The site on the ribosomal processing cysteine protease Prp, from an unclassified Bacillota bacterium, poses a mixed chemical problem. Its strands display tryptophan, valine and methionine right beside several arginines, so a binder has to cover greasy surface while accommodating charged neighbours.

Target sequence: MTTVTVWRWGGHMVRFTVRGHSGWAEYGQDIVCSALSALTTAGANGLAQQAGVSRAVRQRYGELDCMILGSPSDSEWDRADAILETMLAGIRSIEREYPGTILVIEKNRPERGRDLQAGRCSG

Starting design, a 63-residue minibinder: NSLKKMKFKEAKKLVKELAKTSKPKNIIPDFAAAIDLYIKSRGGKVSVDDLLELHDIYFDNLQ

Co-folded model of the target and the binder:
């Protein structure tokens, strides 16, 4: 099982990680790991190349960790959000197609202690 | 030249204390400023592992 963790603040994804077996494809995980690697590498590269957003990236075999550096402008955030949410949508599509192969953990920190119990309910 | 070289231990303390006082609207820019200070204090010679750990510390200690 591969774990994808995303950190959010104020509706923006500020970091994401991919962690699984140390690049071992034992038990038929090759296609899922390859798809995740392609999506998350594209997300990390897209931040720099398409959004103009600086990031710190550590990539090891079977692991990727990417955090946004600096404080992007509104237009940079617009582009970064589109890139990263498209990446996450792709990851969730794989999760649905291959149940039990991906765990997505969201660390949403919108504003601790203010809106959590009230919830900005979409209802 | 005017910046003291910040040790990683000091950077950890800085972001941990900053997390306790950062207002919600300033979470991203406050962290960005702390990271910039750390990087500049070391002449740009910082490991990505250190930056990722500082991120963990900051966001895990937000009030």
């Amino acid at each position: 099982m591969t774990t994808v963790t995303v950190w959010r603040w104020g509706g923006h994804m500020v970091r994401f990680t991919v962690r699984g077996h140390s690049g071992w494809a034992e038990y038929g995980q090759d296609i899922v790991c390859s798809a995740l690697s392609a999506l998350t590498t594209a997300g990390a590269n897209g931040l720099a190349q398409q959004a103009g957003v600086s990031r710190a990236v550590r990539q090891r075999y079977g692991e990727l960790d990417c955090m946004i550096l600096g404080s992007p402008s509104d237009s940079e955030w617009d582009r970064a959000d589109a890139i990263l949410e498209t990446m996450l949508a792709g990851i969730r599509s794989i999760e649905r197609e291959y149940p039990g192969t991906i765990l997505v953990i969201e660390k949403n920190r919108p504003e601790r202690g203010r809106d959590l119990q009230a919830g900005r309910c979409s209802g | 030249n005017s910046l003291k070289k910040m040790k990683f231990k000091e950077a950890k303390k800085l972001v941990k204390e900053l997390a306790k006082t950062s207002k919600p609207k300033n979470i991203i820019p406050d962290f960005a400023a702390a990271i910039d200070l750390y990087i500049k204090s070391r002449g740009g010679k910082v490991s990505v592992d250190d930056l990722l750990e500082l991120h963990d510390i900051y966001f895990d200690n937000l009030q």

However plausible they look, all structures and binding effects here are computed predictions, not measurements. The binder meets the site with its second and third helices. Each design is made from, and compared with, the best so far, called the baseline.

## Design 1: H55S

Binder His55, in helix 3, lies against target Trp7, Arg15 and Met67 and hydrogen-bonds to that arginine. Serine here is predicted to be severely damaging, and the edit is dropped. No reliable bound arrangement emerges, perhaps because so short a side chain leaves the middle of the interface unfilled.

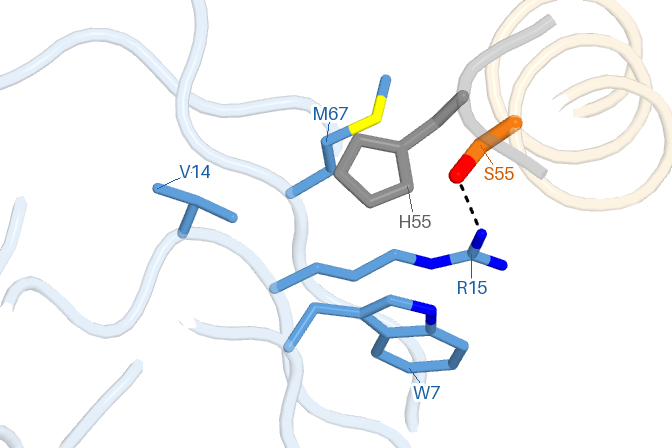
H55S with target Trp7, Val14, Arg15 and Met67, showing the old side chain in gray, the new in orange and target residues in blue. Here and below, any dashes link polar atoms that lie close in one sampled model; the text counts only contacts that most of the models share.

## Design 2: Q63E

The binder's last residue, Gln63, only grazes target Arg112. With glutamate, predicted affinity decreases, so the baseline stands. Glu63 brushes target Arg109 without forming a salt bridge, and binder Leu52 loses its packing and backbone hydrogen bond with target Arg15. That distant loss may contribute.

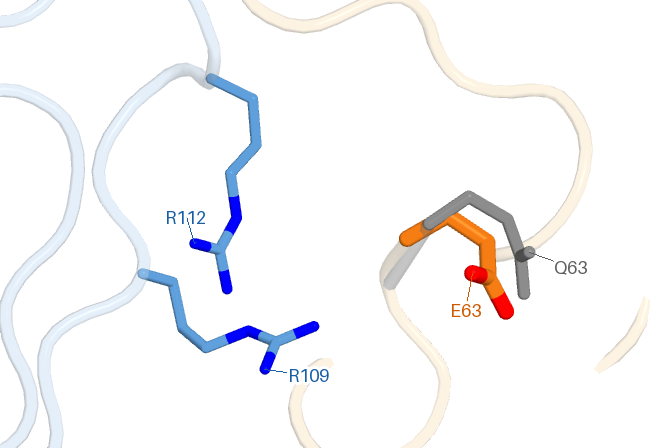
Q63E with target Arg109 and Arg112.

## Design 3: L52F and F59L

In helix 3, binder Leu52 touches target Arg15, Arg58, Asp65 and Met67, with a backbone hydrogen bond to Arg15. Binder Phe59 touches target Val14 and has a backbone hydrogen bond to Arg109. The double edit strongly outperforms the baseline in silico, and both changes carry forward.

Both hydrogen bonds go, but Phe52 adds target Ala56, Val57 and Cys66, while Leu59 settles against target Trp7 and Trp9. Binder His55 and Tyr58 also reach Trp9. Broader coverage of the strands may explain the gain, though neither edit can be credited alone.

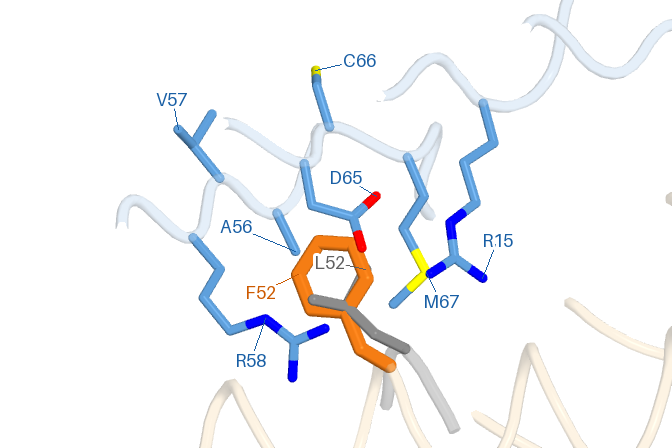
L52F with target Arg15, Ala56, Val57, Arg58, Asp65, Cys66 and Met67.

## Design 4: H55F

Binder His55 now contacts target Trp9, Arg15 and Met67, still hydrogen-bonding to the arginine. Phenylalanine is predicted to be advantageous and joins the baseline. It gives up the hydrogen bond but keeps all three neighbours and adds target Trp7 and Val14. A larger, nonpolar ring probably suits this mostly hydrophobic patch better.

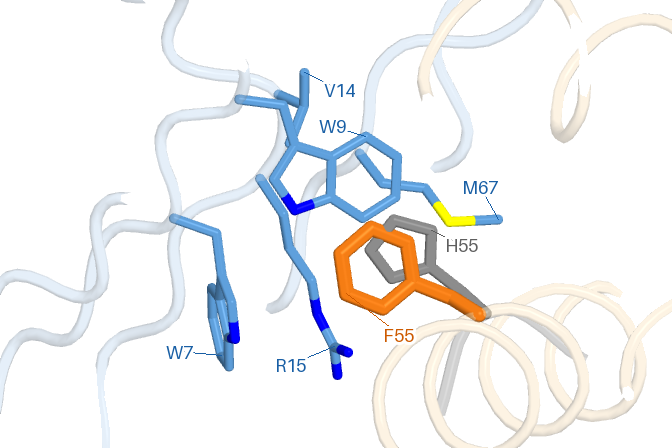
H55F with target Trp7, Trp9, Val14, Arg15 and Met67.

## Design 5: F52L and Q63D

Binder Phe52 spans target Arg15, Ala56, Arg58, Asp65, Cys66 and Met67, while binder Gln63 now has a backbone hydrogen bond to target Arg109. The result is a much poorer predicted binder, and neither edit is kept. Leu52 loses target Arg15, Ala56 and Cys66, whereas Asp63 retains the hydrogen bond. Reduced packing, another acidic terminal residue, or both could be responsible.

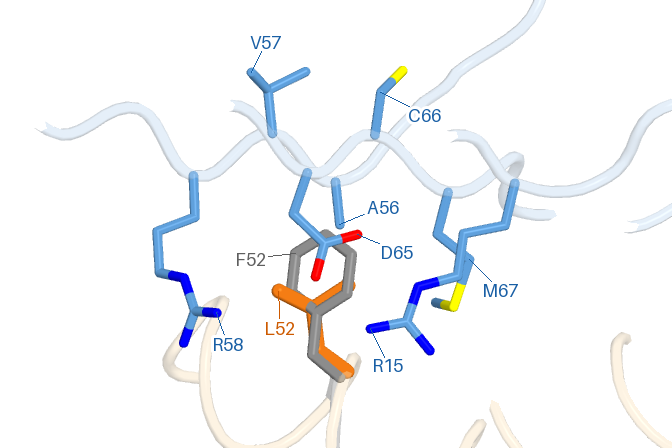
F52L with target Arg15, Ala56, Arg58, Asp65, Cys66 and Met67.

## Design 6: F55Q

Binder Phe55 sits among target Trp7, Trp9, Val14, Arg15 and Met67. Glutamine is expected to hurt badly, so phenylalanine stays. Of those partners, Gln55 reaches only Met67. A flexible polar amide seems a poor substitute for a broad hydrophobic face.

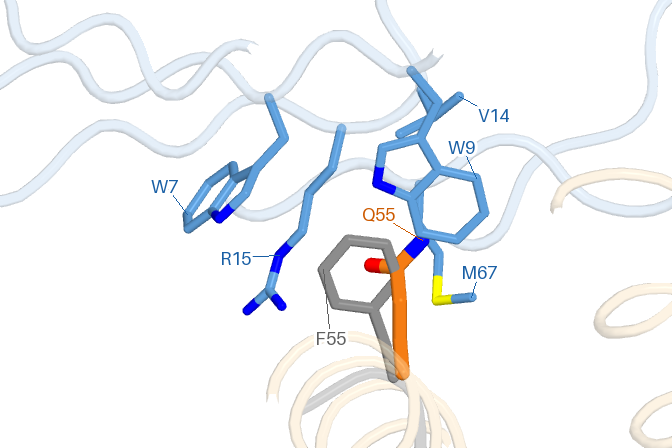
F55Q with target Trp7, Trp9, Val14, Arg15 and Met67.

## Design 7: I28L and D56E

Binder Ile28, in helix 2, touches target Trp9, His12, Val14 and Trp77. Binder Asp56, in helix 3, forms a salt bridge with target Arg15. Predicted affinity decreases sharply, and both edits are discarded.

Glu56 keeps the bridge, but Leu28 loses target His12. Binder Ala32 also leaves target Ser71, and the terminal hydrogen bond to target Arg109 disappears. Altered branching or extra length may disturb the fit even with the chemistry conserved, but the two effects cannot be separated.

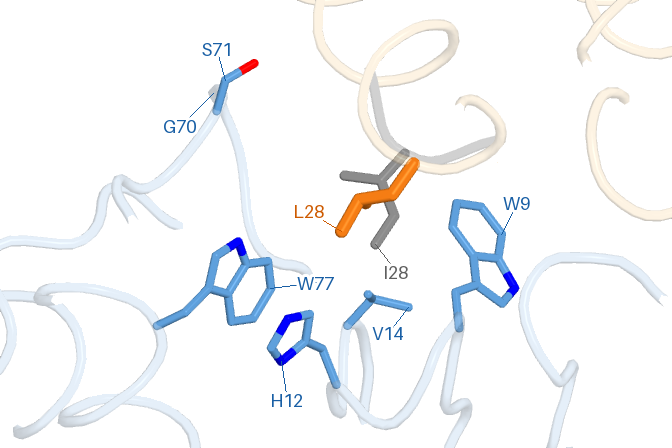
I28L with target Trp9, His12, Val14, Gly70, Ser71 and Trp77.

## Design 8: F55I

The ring of binder Phe55 meets both target tryptophans, Trp7 and Trp9, along with Val14, Arg15 and Met67. Isoleucine greatly underperforms in silico and is not adopted. It holds only Arg15 and Met67, and the binder shifts, taking its Ile28 and Phe31 off target Trp9. Hydrophobicity alone appears insufficient without the ring's reach and shape.

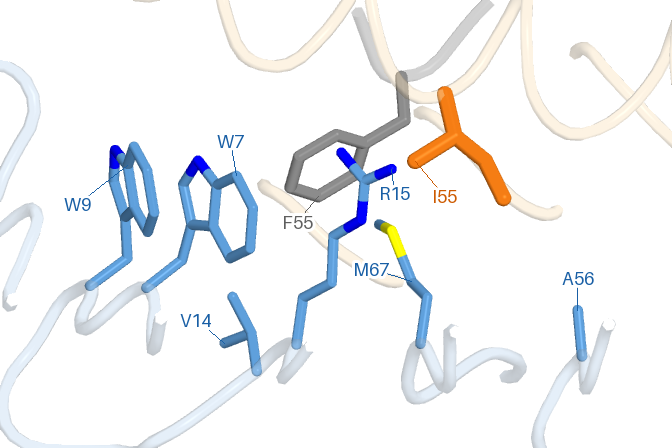
F55I with target Trp7, Trp9, Val14, Arg15, Ala56 and Met67.

## Design 9: L59H

In the current baseline, binder Leu59 touches only target Trp9. Histidine gives a better predicted binder and carries forward. His59 contacts target Trp7, Trp9, Lys107 and Arg109, with a hydrogen bond to Trp9 and a backbone hydrogen bond to Arg109. A polar ring plausibly suits this boundary between aromatic and charged residues, since it can both pack and hydrogen-bond.

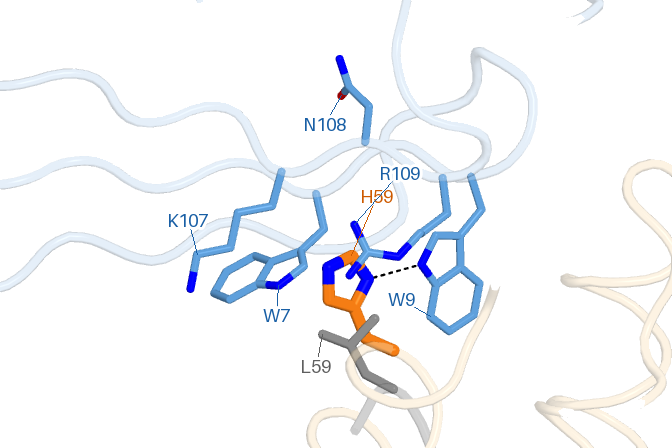
L59H with target Trp7, Trp9, Lys107, Asn108 and Arg109.

## Design 10: D49G

Binder Asp49, early in helix 3, forms salt bridges with target Arg58 and Arg60. Glycine is predicted to be tolerated, without a gain, so the baseline keeps aspartate. Both bridges vanish, leaving a glancing contact with Arg58. They may be worth little overall, as is common when water competes for charged groups.

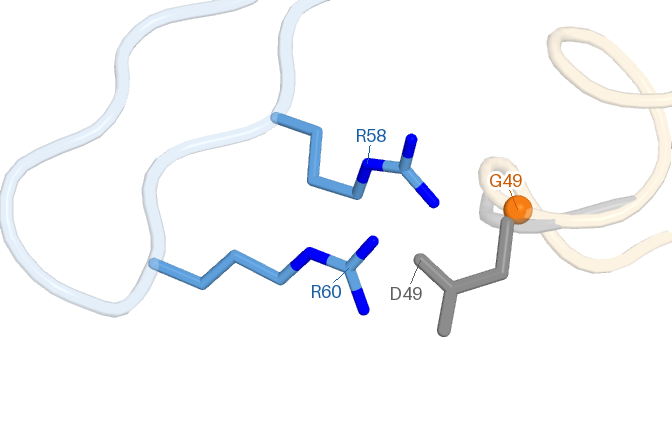
D49G with target Arg58 and Arg60.

## Design 11: I28V

Binder Ile28 rests against target Trp9, His12, Val14, Ser71 and Trp77. With valine, predicted affinity is essentially unchanged, and isoleucine stays. Val28 retains just the two tryptophans, suggesting that a smaller branched side chain supplies most of what is needed here.

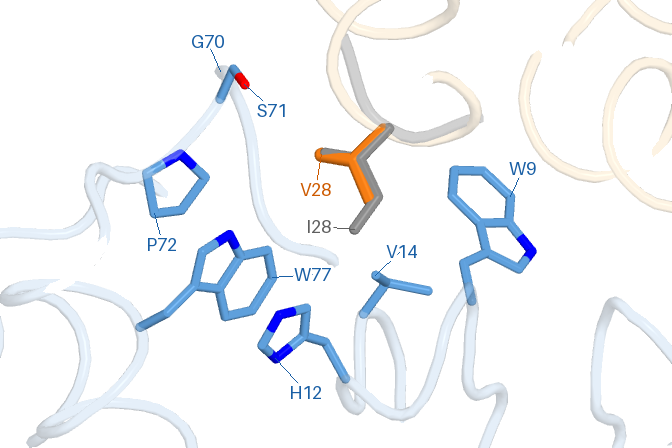
I28V with target Trp9, His12, Val14, Ser71 and Trp77.

## Design 12: F55L

Binder Phe55 still covers target Trp7, Trp9, Val14, Arg15 and Met67. Leucine is predicted to be highly damaging and is rejected. It loses Trp7 and Val14, the same two residues gained when phenylalanine replaced histidine. Reaching that part of the patch is probably important.

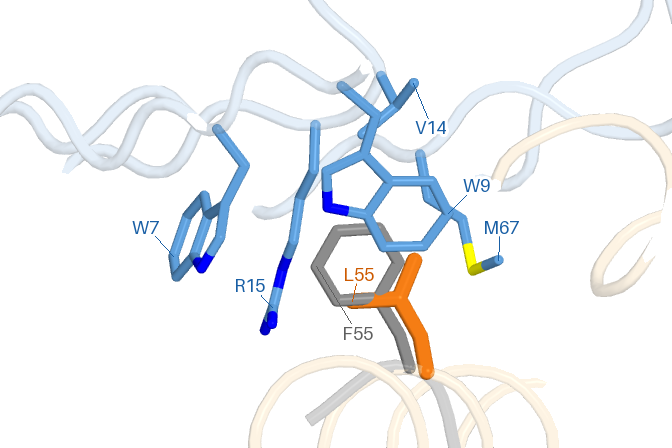
F55L with target Trp7, Trp9, Val14, Arg15 and Met67.

## Design 13: F52L

Binder Phe52, lying across target Arg15, Ala56, Arg58, Asp65, Cys66 and Met67, is now edited alone. The design performs on par with the baseline in silico, and phenylalanine is retained. Leu52 loses only Ala56 and Cys66, which seem dispensable. This points toward Q63D as the trouble in design 5, although that design lacked binder His59 and its leucine also lost target Arg15.

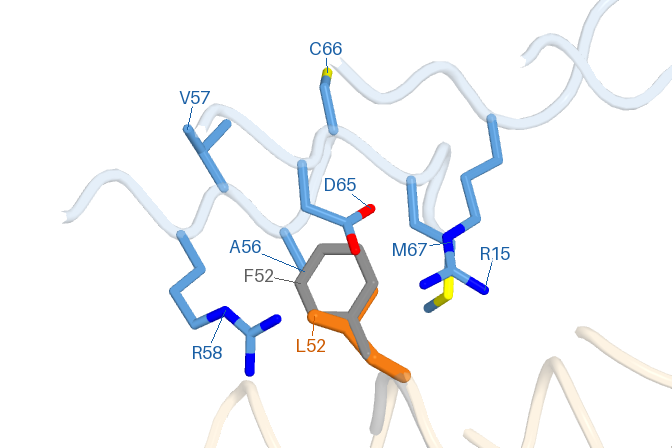
F52L with target Arg15, Ala56, Arg58, Asp65, Cys66 and Met67.

## Design 14: Q63R

Binder Gln63 now makes only faint contact with target Arg109. Arginine is expected neither to help nor to hurt, and the baseline stands. Arg63 skims target Arg109 and Pro110, probably too loosely to matter. The contacts do not explain why an acid fared worse than a base near these target arginines.

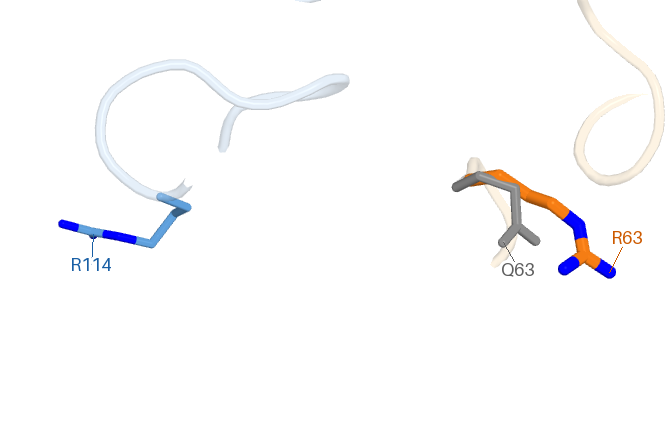
Q63R with target Arg114.

## Design 15: F55Y

This edit adds a hydroxyl to binder Phe55, amid target Trp7, Trp9, Val14, Arg15 and Met67. Predicted affinity decreases, so the edit is dropped. Tyr55 keeps all five partners, though binder His59 loses target Lys107. The hydroxyl may be costly to bury without a hydrogen-bond partner, or may crowd its neighbours.

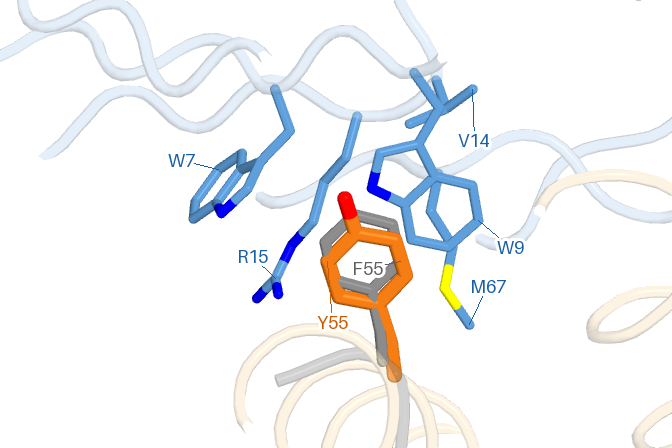
F55Y with target Trp7, Trp9, Val14, Arg15 and Met67.

## Design 16: F55Y and Y58W

Binder Phe55 occupies the same patch, while binder Tyr58, one helical turn along, leans on target Trp9. Together the edits give a far poorer predicted binder, and neither is kept. Both new rings retain their predecessors' partners, so the contacts do not explain the loss. Since F55Y alone costs less, the bulky tryptophan likely adds a penalty, at least beside Tyr55.

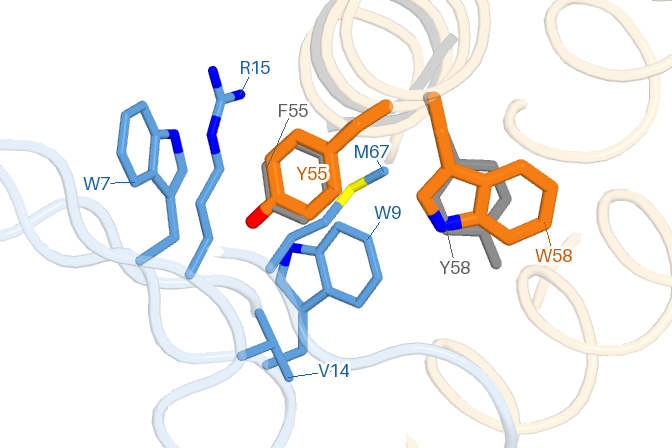
F55Y and Y58W with target Trp7, Trp9, Val14, Arg15 and Met67.

## Design 17: I27L

Binder Ile27, in helix 2, touches target Trp9 and Arg109. Leucine is predicted to be tolerated but no better, so isoleucine remains. Leu27 keeps both partners, although binder His59 loses its backbone hydrogen bond to target Arg109. Either aliphatic shape seems adequate here.

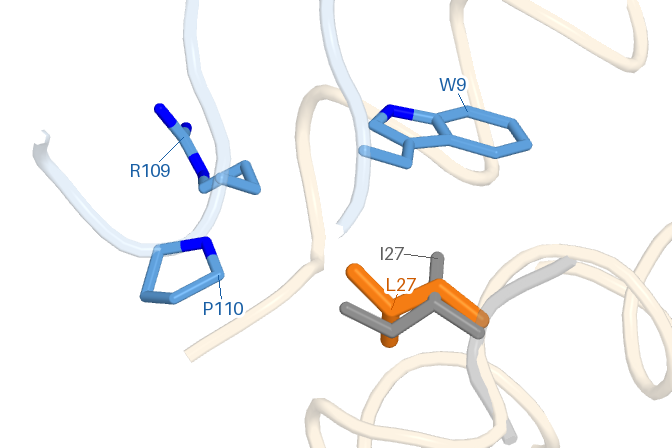
I27L with target Trp9, Arg109 and Pro110.

## What the predictions favor

The best overall is design 9, a far better predicted binder than the start, with a confidently modelled interface. It carries L52F, H55F and F59H, the last reached by way of leucine.

Final sequence: NSLKKMKFKEAKKLVKELAKTSKPKNIIPDFAAAIDLYIKSRGGKVSVDDLFELFDIYHDNLQ

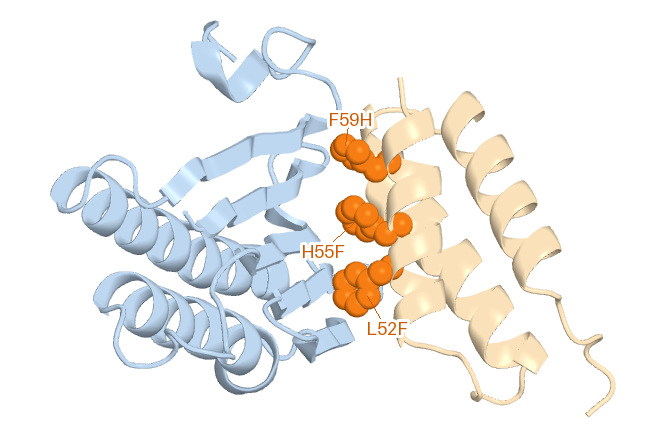
The whole final complex, with the target in pale blue, the binder in pale orange and side chains that differ from the start as orange spheres.

Above all, the predictions favor phenylalanine at binder position 55, covering target Trp7, Trp9, Val14, Arg15 and Met67. Histidine and tyrosine are poorer there, and the serine, glutamine and aliphatic replacements are much poorer. At binder position 59 they prefer histidine to leucine, probably because it combines packing with a hydrogen bond to target Trp9. Position 52 suits a large hydrophobe across target Arg15, Arg58 and Met67, with phenylalanine and leucine comparable in the final setting.

In helix 2, aliphatic side chains support the interface around target Trp9: isoleucine or leucine at 27, and isoleucine or valine at 28. The salt bridges of binder Asp49 appear optional, while that of Asp56 is never tested by removal. The predictions argue against an acidic residue at 63 and against the pairs I28L with D56E and F55Y with Y58W. Despite the target's many arginines, they favor well-fitted rings on its tryptophan patch over added negative charge.